User: The target is a nucleotidyltransferase domain-containing protein from Chloroflexota.

Target sequence: MPNQTVQQAIQMMVERLVARFDPEQIILFGSQARESANPASDVDLLVIMPFSGSKRAKQLEMRVALRDITIPKDIILATPDEVTRRRDIVGTIIRPALREGKVLYARSPE

Starting nanobody, numbered sequentially along its chain: QVQLVESGGGLVQVGGSLRLSCVVSGSISDDYPMGWYRQAPGKRREMVADIFIFGLIKYAGSVKGRFTISRDNAKKTSYLQMNNVKPEDTGVYYCRLVIYRPYWGQGTQVTVSS

Expert: Every structure and binding outcome here is computed, and nothing has been measured.

User: Does G55N make the starting nanobody a weaker binder?

Expert: Yes, it is predicted to be weaker. Neither the original, with glycine at this CDR2 position, nor the asparagine version has a reliable modelled placement on the target, so contacts cannot explain the difference. The starting design remains the current lead.

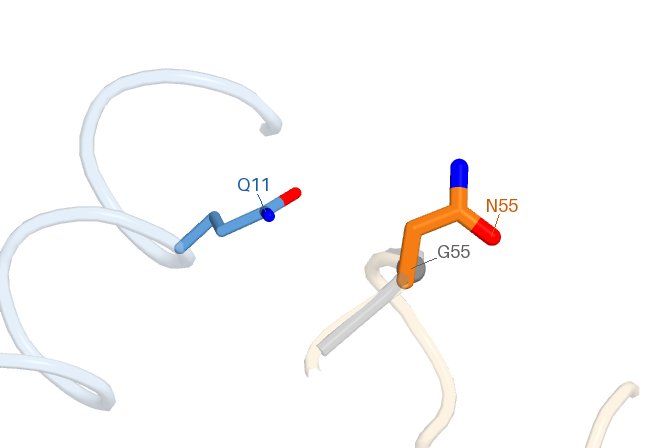
G55N near target Gln11, with the old side chain gray, the new one orange and target residues blue. Each close-up shows one of several predicted models, with close polar atoms joined by dashes; the text counts only contacts that most of the models share.

User: Should I expect F54Y/Y100R to leave binding intact, or change it?

Expert: Expect a change for the better, with the nanobody now settling into a defined position. In CDR2, Tyr54 lies against target Gln7, Ile10, Gln11 and Leu104, and makes a backbone hydrogen bond with Gln11. In CDR3, Arg100 hydrogen-bonds to the backbone of target Leu98, Arg99 and Gly101. Arginine can donate to several carbonyls at once, which may suit this helix end. Either replacement could be responsible, and both enter the current lead.

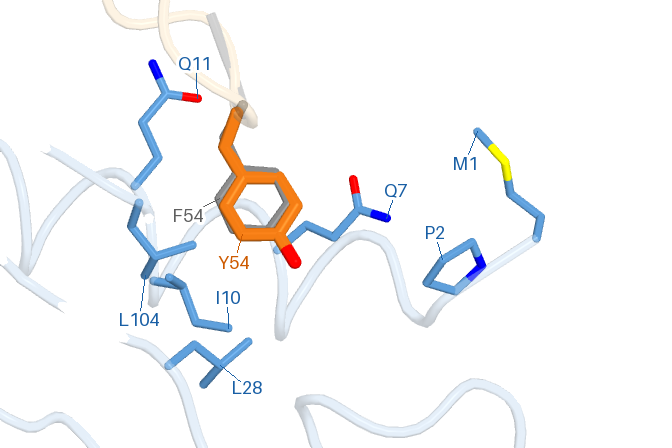
F54Y among target Gln7, Ile10, Gln11 and Leu104.

User: How would you characterise the outcome of D30S?

Expert: Predicted binding is essentially unchanged. Asp30 in CDR1 only grazes target Lys102, and serine makes no lasting contact, so there seems little to lose at this stage. The current lead keeps Asp30.

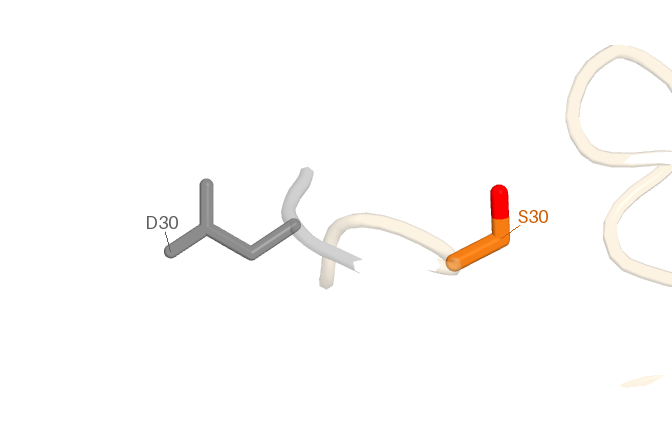
D30S, with the old binder overlaid on the new pose and no target residue close enough to draw.

User: How does F52I/G55E/L56P rank against the current lead?

Expert: Far below it in predicted binding. In the lead's CDR2, Phe52 and Leu56 both rest against target Tyr105, while Gly55 brushes Gln11. The variant has no dependable placement. Losing an aromatic ring could hurt, as could restricting the loop by removing glycine and adding proline. None of these is kept.

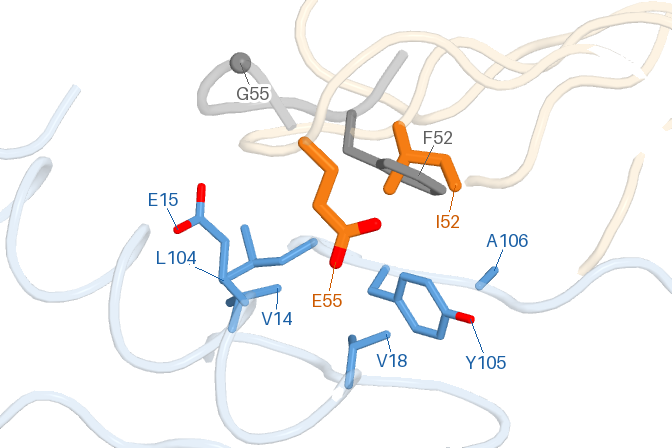
F52I and G55E near target Val14, Glu15, Val18 and Tyr105.

User: What verdict would you give F52S/I53E/I99R?

Expert: Strongly unfavourable in the prediction, with no clear bound position left. In the lead, Phe52 meets target Tyr105, Ile53 lies against target Lys102 and Leu104, and Ile99 in CDR3 skims target Val103. Exchanging three hydrophobic side chains for polar or charged ones probably strips away the contact along this target strand. The design is dropped.

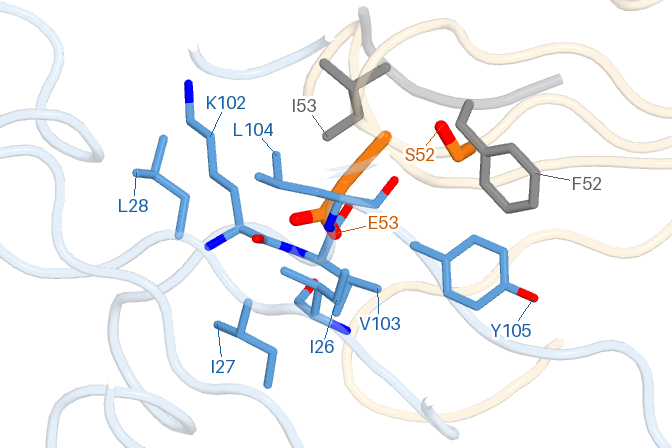
I53E and F52S overlaid on the earlier pose, beside target Lys102, Val103, Leu104 and Tyr105.

User: Does L56F/P102E do anything to binding?

Expert: Yes, it strengthens predicted binding. Leu56 reaches only target Tyr105, whereas Phe56 also covers Val14, Glu15 and Val18, so the larger ring appears to bridge the target's helix and strand. In CDR3, Pro102 makes no lasting contact and Glu102 just reaches target Pro109. The binder's Arg96 now rests against Pro109 too, while Tyr54 loses its backbone hydrogen bond to target Gln11. Phe56 offers the more obvious explanation, but it is not tested alone. Both replacements join the current lead.

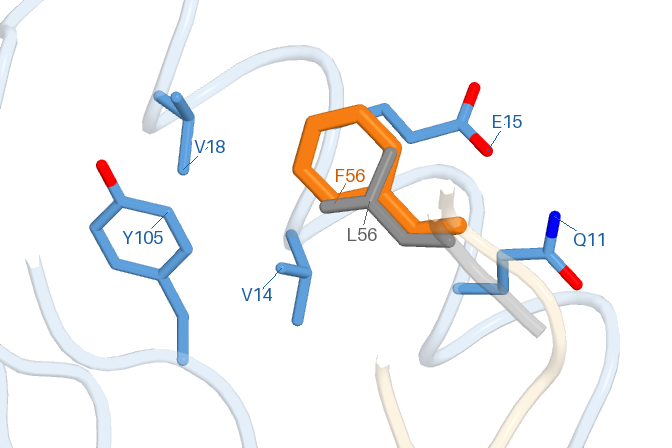
L56F beside target Val14, Glu15, Val18 and Tyr105.

User: Does R96Y/R100G weaken binding?

Expert: Yes, the predicted loss is large, and the nanobody can no longer be placed reliably. Both CDR3 arginines touch the target in the lead: Arg96 against Pro109, and Arg100 through a hydrogen bond to the backbone of Arg99. Glycine has no side chain to make that bond, and tyrosine may fit poorly where flexible arginine lies. Both arginines stay.

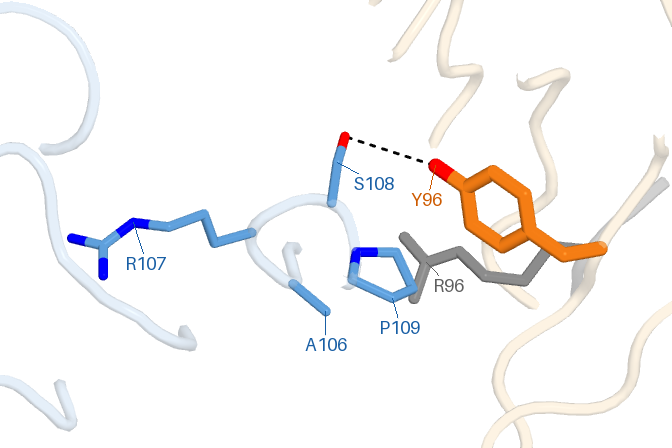
R96Y beside target Ala106, Arg107, Ser108 and Pro109.

User: Would P33G/F52L/R100Y preserve binding or alter it?

Expert: It is predicted to make binding much worse, leaving no trustworthy pose. Three contacts are disturbed together: Pro33 in CDR1 with target Val103, Phe52 with target Tyr105, and Arg100 with the backbone of target Arg99. Glycine may loosen CDR1, leucine lacks the flat ring, and tyrosine is a more limited hydrogen-bond donor than arginine. The current lead stands.

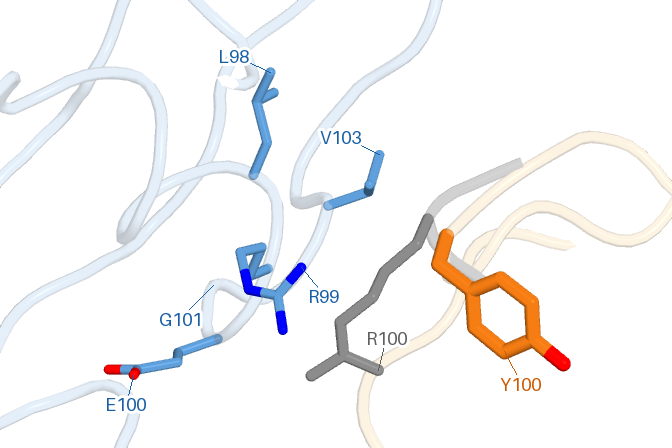
R100Y overlaid on the earlier pose, near target Leu98, Arg99, Glu100 and Gly101.

User: Describe the binding outcome of P33R/R96E.

Expert: Modelled binding is badly impaired, with no settled position on the target. Compact Pro33 sits against target Val103, a hydrophobic spot that probably suits a long, charged arginine poorly. R96E shortens the side chain lying against target Pro109 and reverses its charge. Either could account for the loss, and neither is kept.

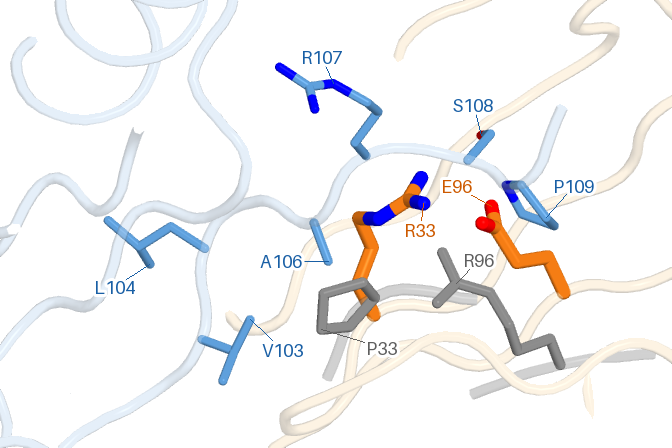
R96E and P33R near target Val103, Ala106, Arg107 and Pro109.

User: Where does I99D rank relative to the current lead?

Expert: Above it in predicted binding. Neither Ile99 nor Asp99 in CDR3 holds a contact with the target, and the only new proximity puts the binder's Asp30 near the similarly charged target Glu35. The contacts therefore do not explain the gain, though an effect on loop shape or overall charge is possible. Asp99 joins the current lead.

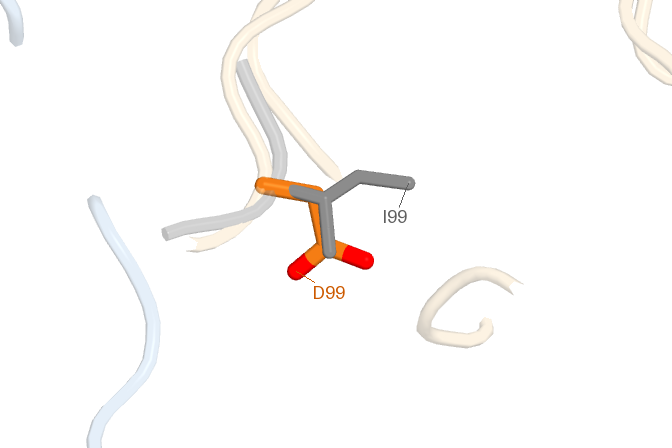
I99D, with no target residue close enough to draw.

User: What is your verdict on I28V/I53T/R101D?

Expert: Neutral, with predicted binding about flat. Thr53 keeps the contact that Ile53 makes with target Leu104 and adds a hydrogen bond to that residue's backbone. Binder positions 28 in CDR1 and 101 in CDR3 stay clear of the target before and after. The extra bond brings no net gain in this combination, and the current lead is unchanged.

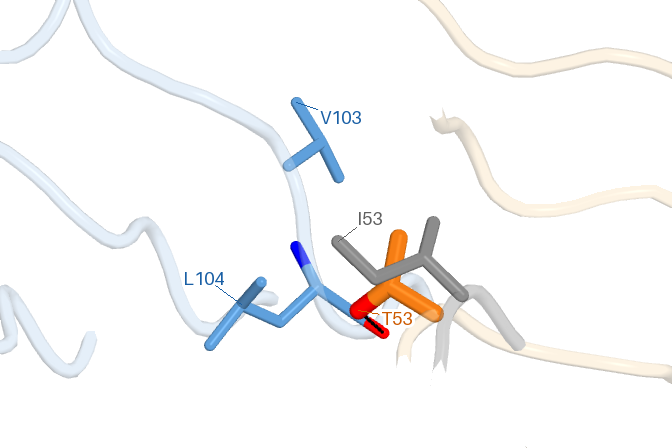
I53T beside target Val103 and Leu104.

User: Does M34I/I53T/R101D have any effect on binding?

Expert: Yes, predicted binding is stronger. Where Ile53 touches only target Leu104, Thr53 lies against Lys102 and Leu104, hydrogen-bonds to the backbone of Val103, and pairs its own backbone with that of Leu104. Threonine is branched like isoleucine but carries a hydroxyl, a plausible match for an exposed strand edge.

Binder positions 34 and 101 make no lasting target contact before or after. The previous design also contains I53T/R101D, so the difference lies in gaining Ile34, retaining Ile28, or both, perhaps through the way CDR1 is supported. All three replacements enter the current lead.

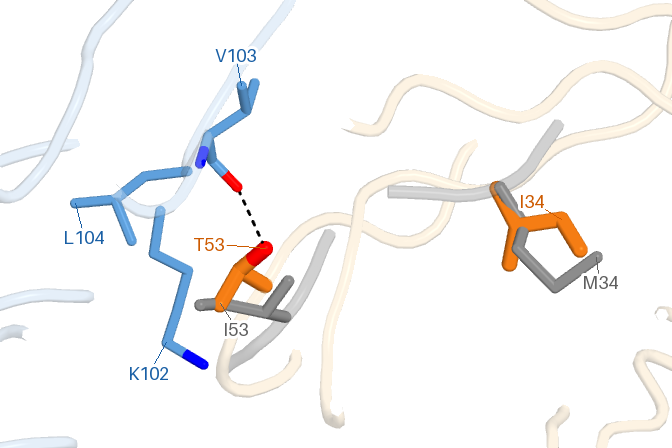
I53T and M34I, with target Lys102, Val103 and Leu104.

User: Does I28V/D99T/R100L make the nanobody bind more weakly?

Expert: Yes, far more weakly in the prediction. Leu100 rests against target Leu98 and Arg99 but cannot make the side-chain hydrogen bond that Arg100 gives to the backbone there. Thr99 now brushes target Val103, and Val28, like Ile28, stays clear. Elsewhere, the binder's Tyr32 gains contact with target Lys102, while Tyr54 leaves target Leu104. Losing the hydrogen bond is a plausible cause, but so is losing Asp99. The design is set aside.

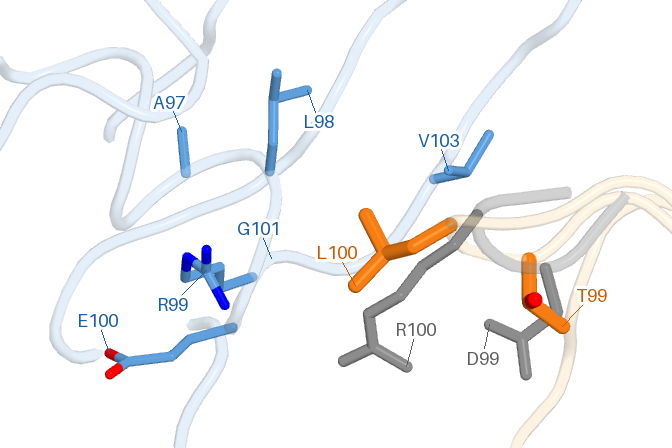
R100L and D99T near target Leu98, Arg99, Gly101 and Val103.

User: Should I expect binding to hold steady or shift with F52Y/E102M?

Expert: Expect a large shift for the worse. Tyr52 meets target Tyr105 as Phe52 does, and Met102 sits more firmly against target Pro109 than Glu102. However, the binder's framework Tyr37 loses its hydrogen bond to target Ser108, and both Tyr37 and Arg96 lose contact with Pro109, although Arg96 gains a bond to the backbone of target Ala106. Methionine may displace better partners for this loop, but the added hydroxyl at 52 could also matter. Neither replacement is kept.

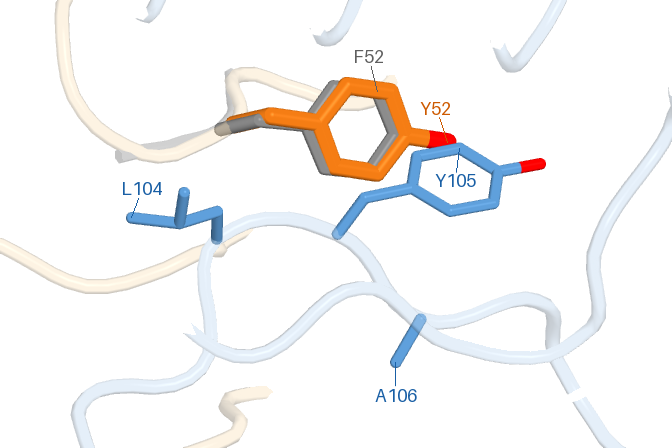
F52Y beside target Leu104, Tyr105 and Ala106.

User: How would you sum up the outcome of P33E/G55L/V98W?

Expert: Predicted binding is severely impaired, and no credible placement remains. In the lead, Pro33 and CDR3's Val98 both lie against target Val103, with Val98 also reaching Ala106, while Gly55 grazes target Gln11. All three are small, so glutamate, leucine and tryptophan may crowd a close fit. The current lead stays.

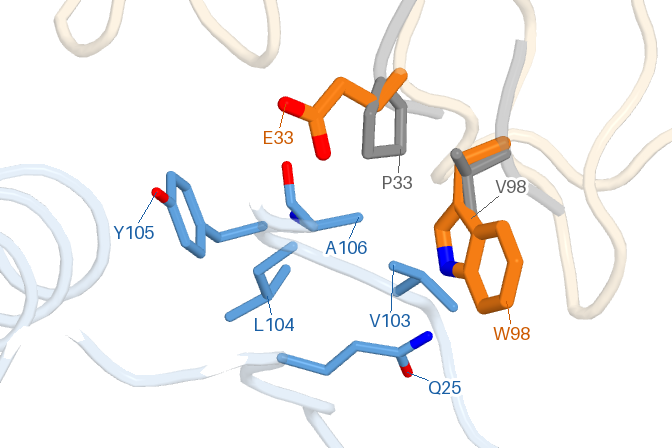
V98W and P33E overlaid on the earlier pose, near target Val103, Tyr105 and Ala106.

User: How should F52V/F56D/R100L be ranked against the current lead?

Expert: Far below it, with the predicted pose now uncertain. The design removes both rings that meet target Tyr105, along with Arg100's bond to the target backbone. Asp56 would also bring a negative charge beside target Val14, Val18 and Glu15, probably a poor match for that hydrophobic and acidic surface. Nothing is carried forward.

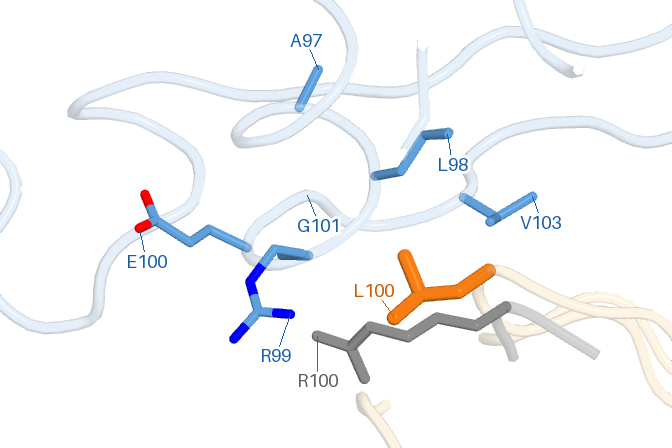
R100L near target Leu98, Arg99, Glu100 and Gly101.

User: What verdict does Y32S/V98I get?

Expert: Strongly unfavourable for predicted binding. Ser32 in CDR1 loses Tyr32's light touch on target Val103, and Ile98 keeps Val98's contact with Val103 but not with Ala106. The binder's Asp31 gains a salt bridge to target Lys102, yet Tyr37 loses its bond to target Ser108, Thr53 leaves Lys102, and Tyr54 leaves Leu104. Such scattered losses suggest that the whole nanobody shifts, through extra bulk at 98 or lost support at 32. The current lead keeps both original residues.

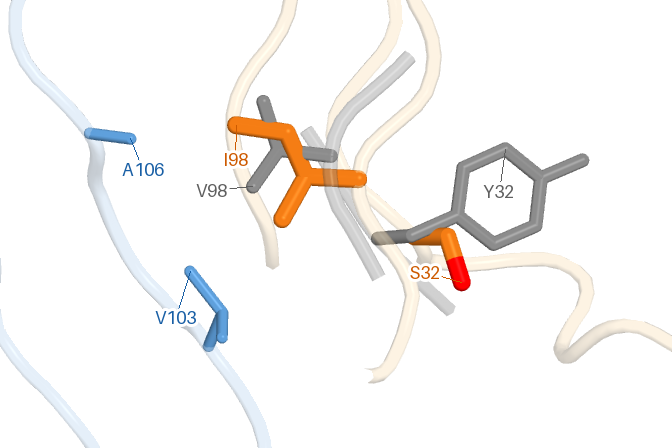
V98I and Y32S near target Val103 and Ala106.

User: Does D31E/R96S affect binding at all?

Expert: Yes, it greatly weakens predicted binding and leaves no reliable placement. Asp31 in CDR1 only skims target Lys102, and glutamate keeps its charge. Arg96 rests against target Pro109 and hydrogen-bonds to the backbone of Arg107, a reach that serine lacks. That makes R96S the likelier cause, though it is not tested alone. Neither replacement is kept.

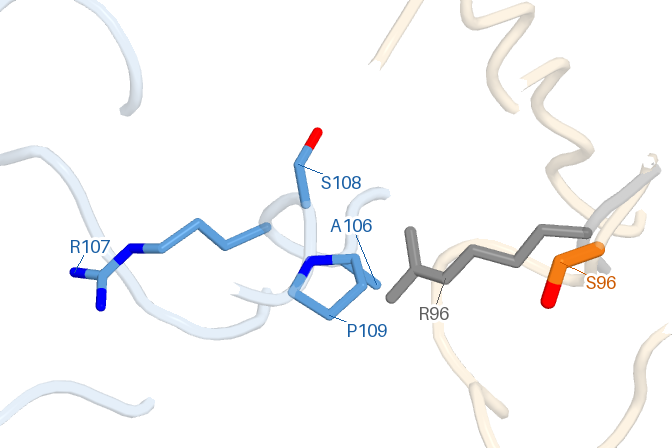
R96S overlaid on the earlier pose, beside target Ala106, Arg107, Ser108 and Pro109.

User: Which design is best overall, and what does this target want from a binder?

Expert: The best combines M34I/I53T/F54Y/L56F/I99D/Y100R/R101D/P102E. It is predicted to bind far better than the start, with moderate confidence in the modelled interface.

Final sequence: QVQLVESGGGLVQVGGSLRLSCVVSGSISDDYPIGWYRQAPGKRREMVADIFTYGFIKYAGSVKGRFTISRDNAKKTSYLQMNNVKPEDTGVYYCRLVDRDEYWGQGTQVTVSS

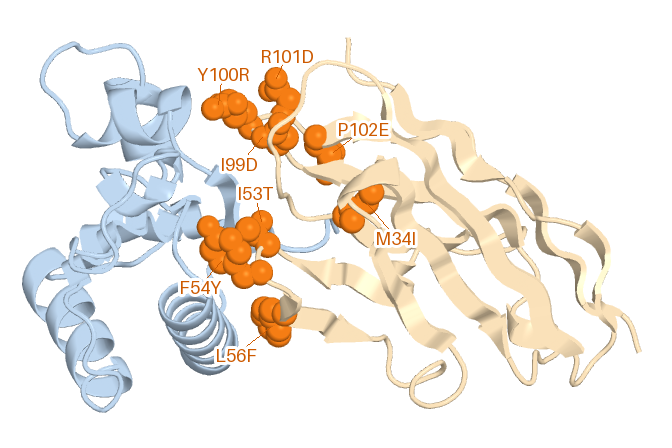
The whole final complex, with the target pale blue, the binder pale orange and side chains that differ from the start as orange spheres.

The predictions favor a binder that follows the target strand from Lys102 to Ala106 and holds the surfaces around it. In CDR2, they favor phenylalanines at 52 and 56 against target Tyr105, with Phe56 extending to Val14 and Val18. Tyr54 covers target Pro2, Gln7, Ile10 and Leu104, while Thr53 bonds to the strand's backbone. Target Val103 appears to need compact partners, here Pro33 and Val98.

At the edges, they favor arginines at 96 and 100, bonding to the backbone of target Arg107 and Arg99. The binder's Tyr37 and Asp50 hydrogen-bond to target Ser108, and Tyr37, Arg96 and Trp104 surround target Pro109. Asp30 forms a salt bridge with target Lys102, although serine is tolerated there in an earlier design. Asp99 helps without any lasting contact.

The predictions argue against replacing Phe52, Pro33 or either interface arginine, enlarging Val98 or Gly55, and putting a negative charge at 56. Most of these warnings come from combined replacements, so they are less certain for any single position.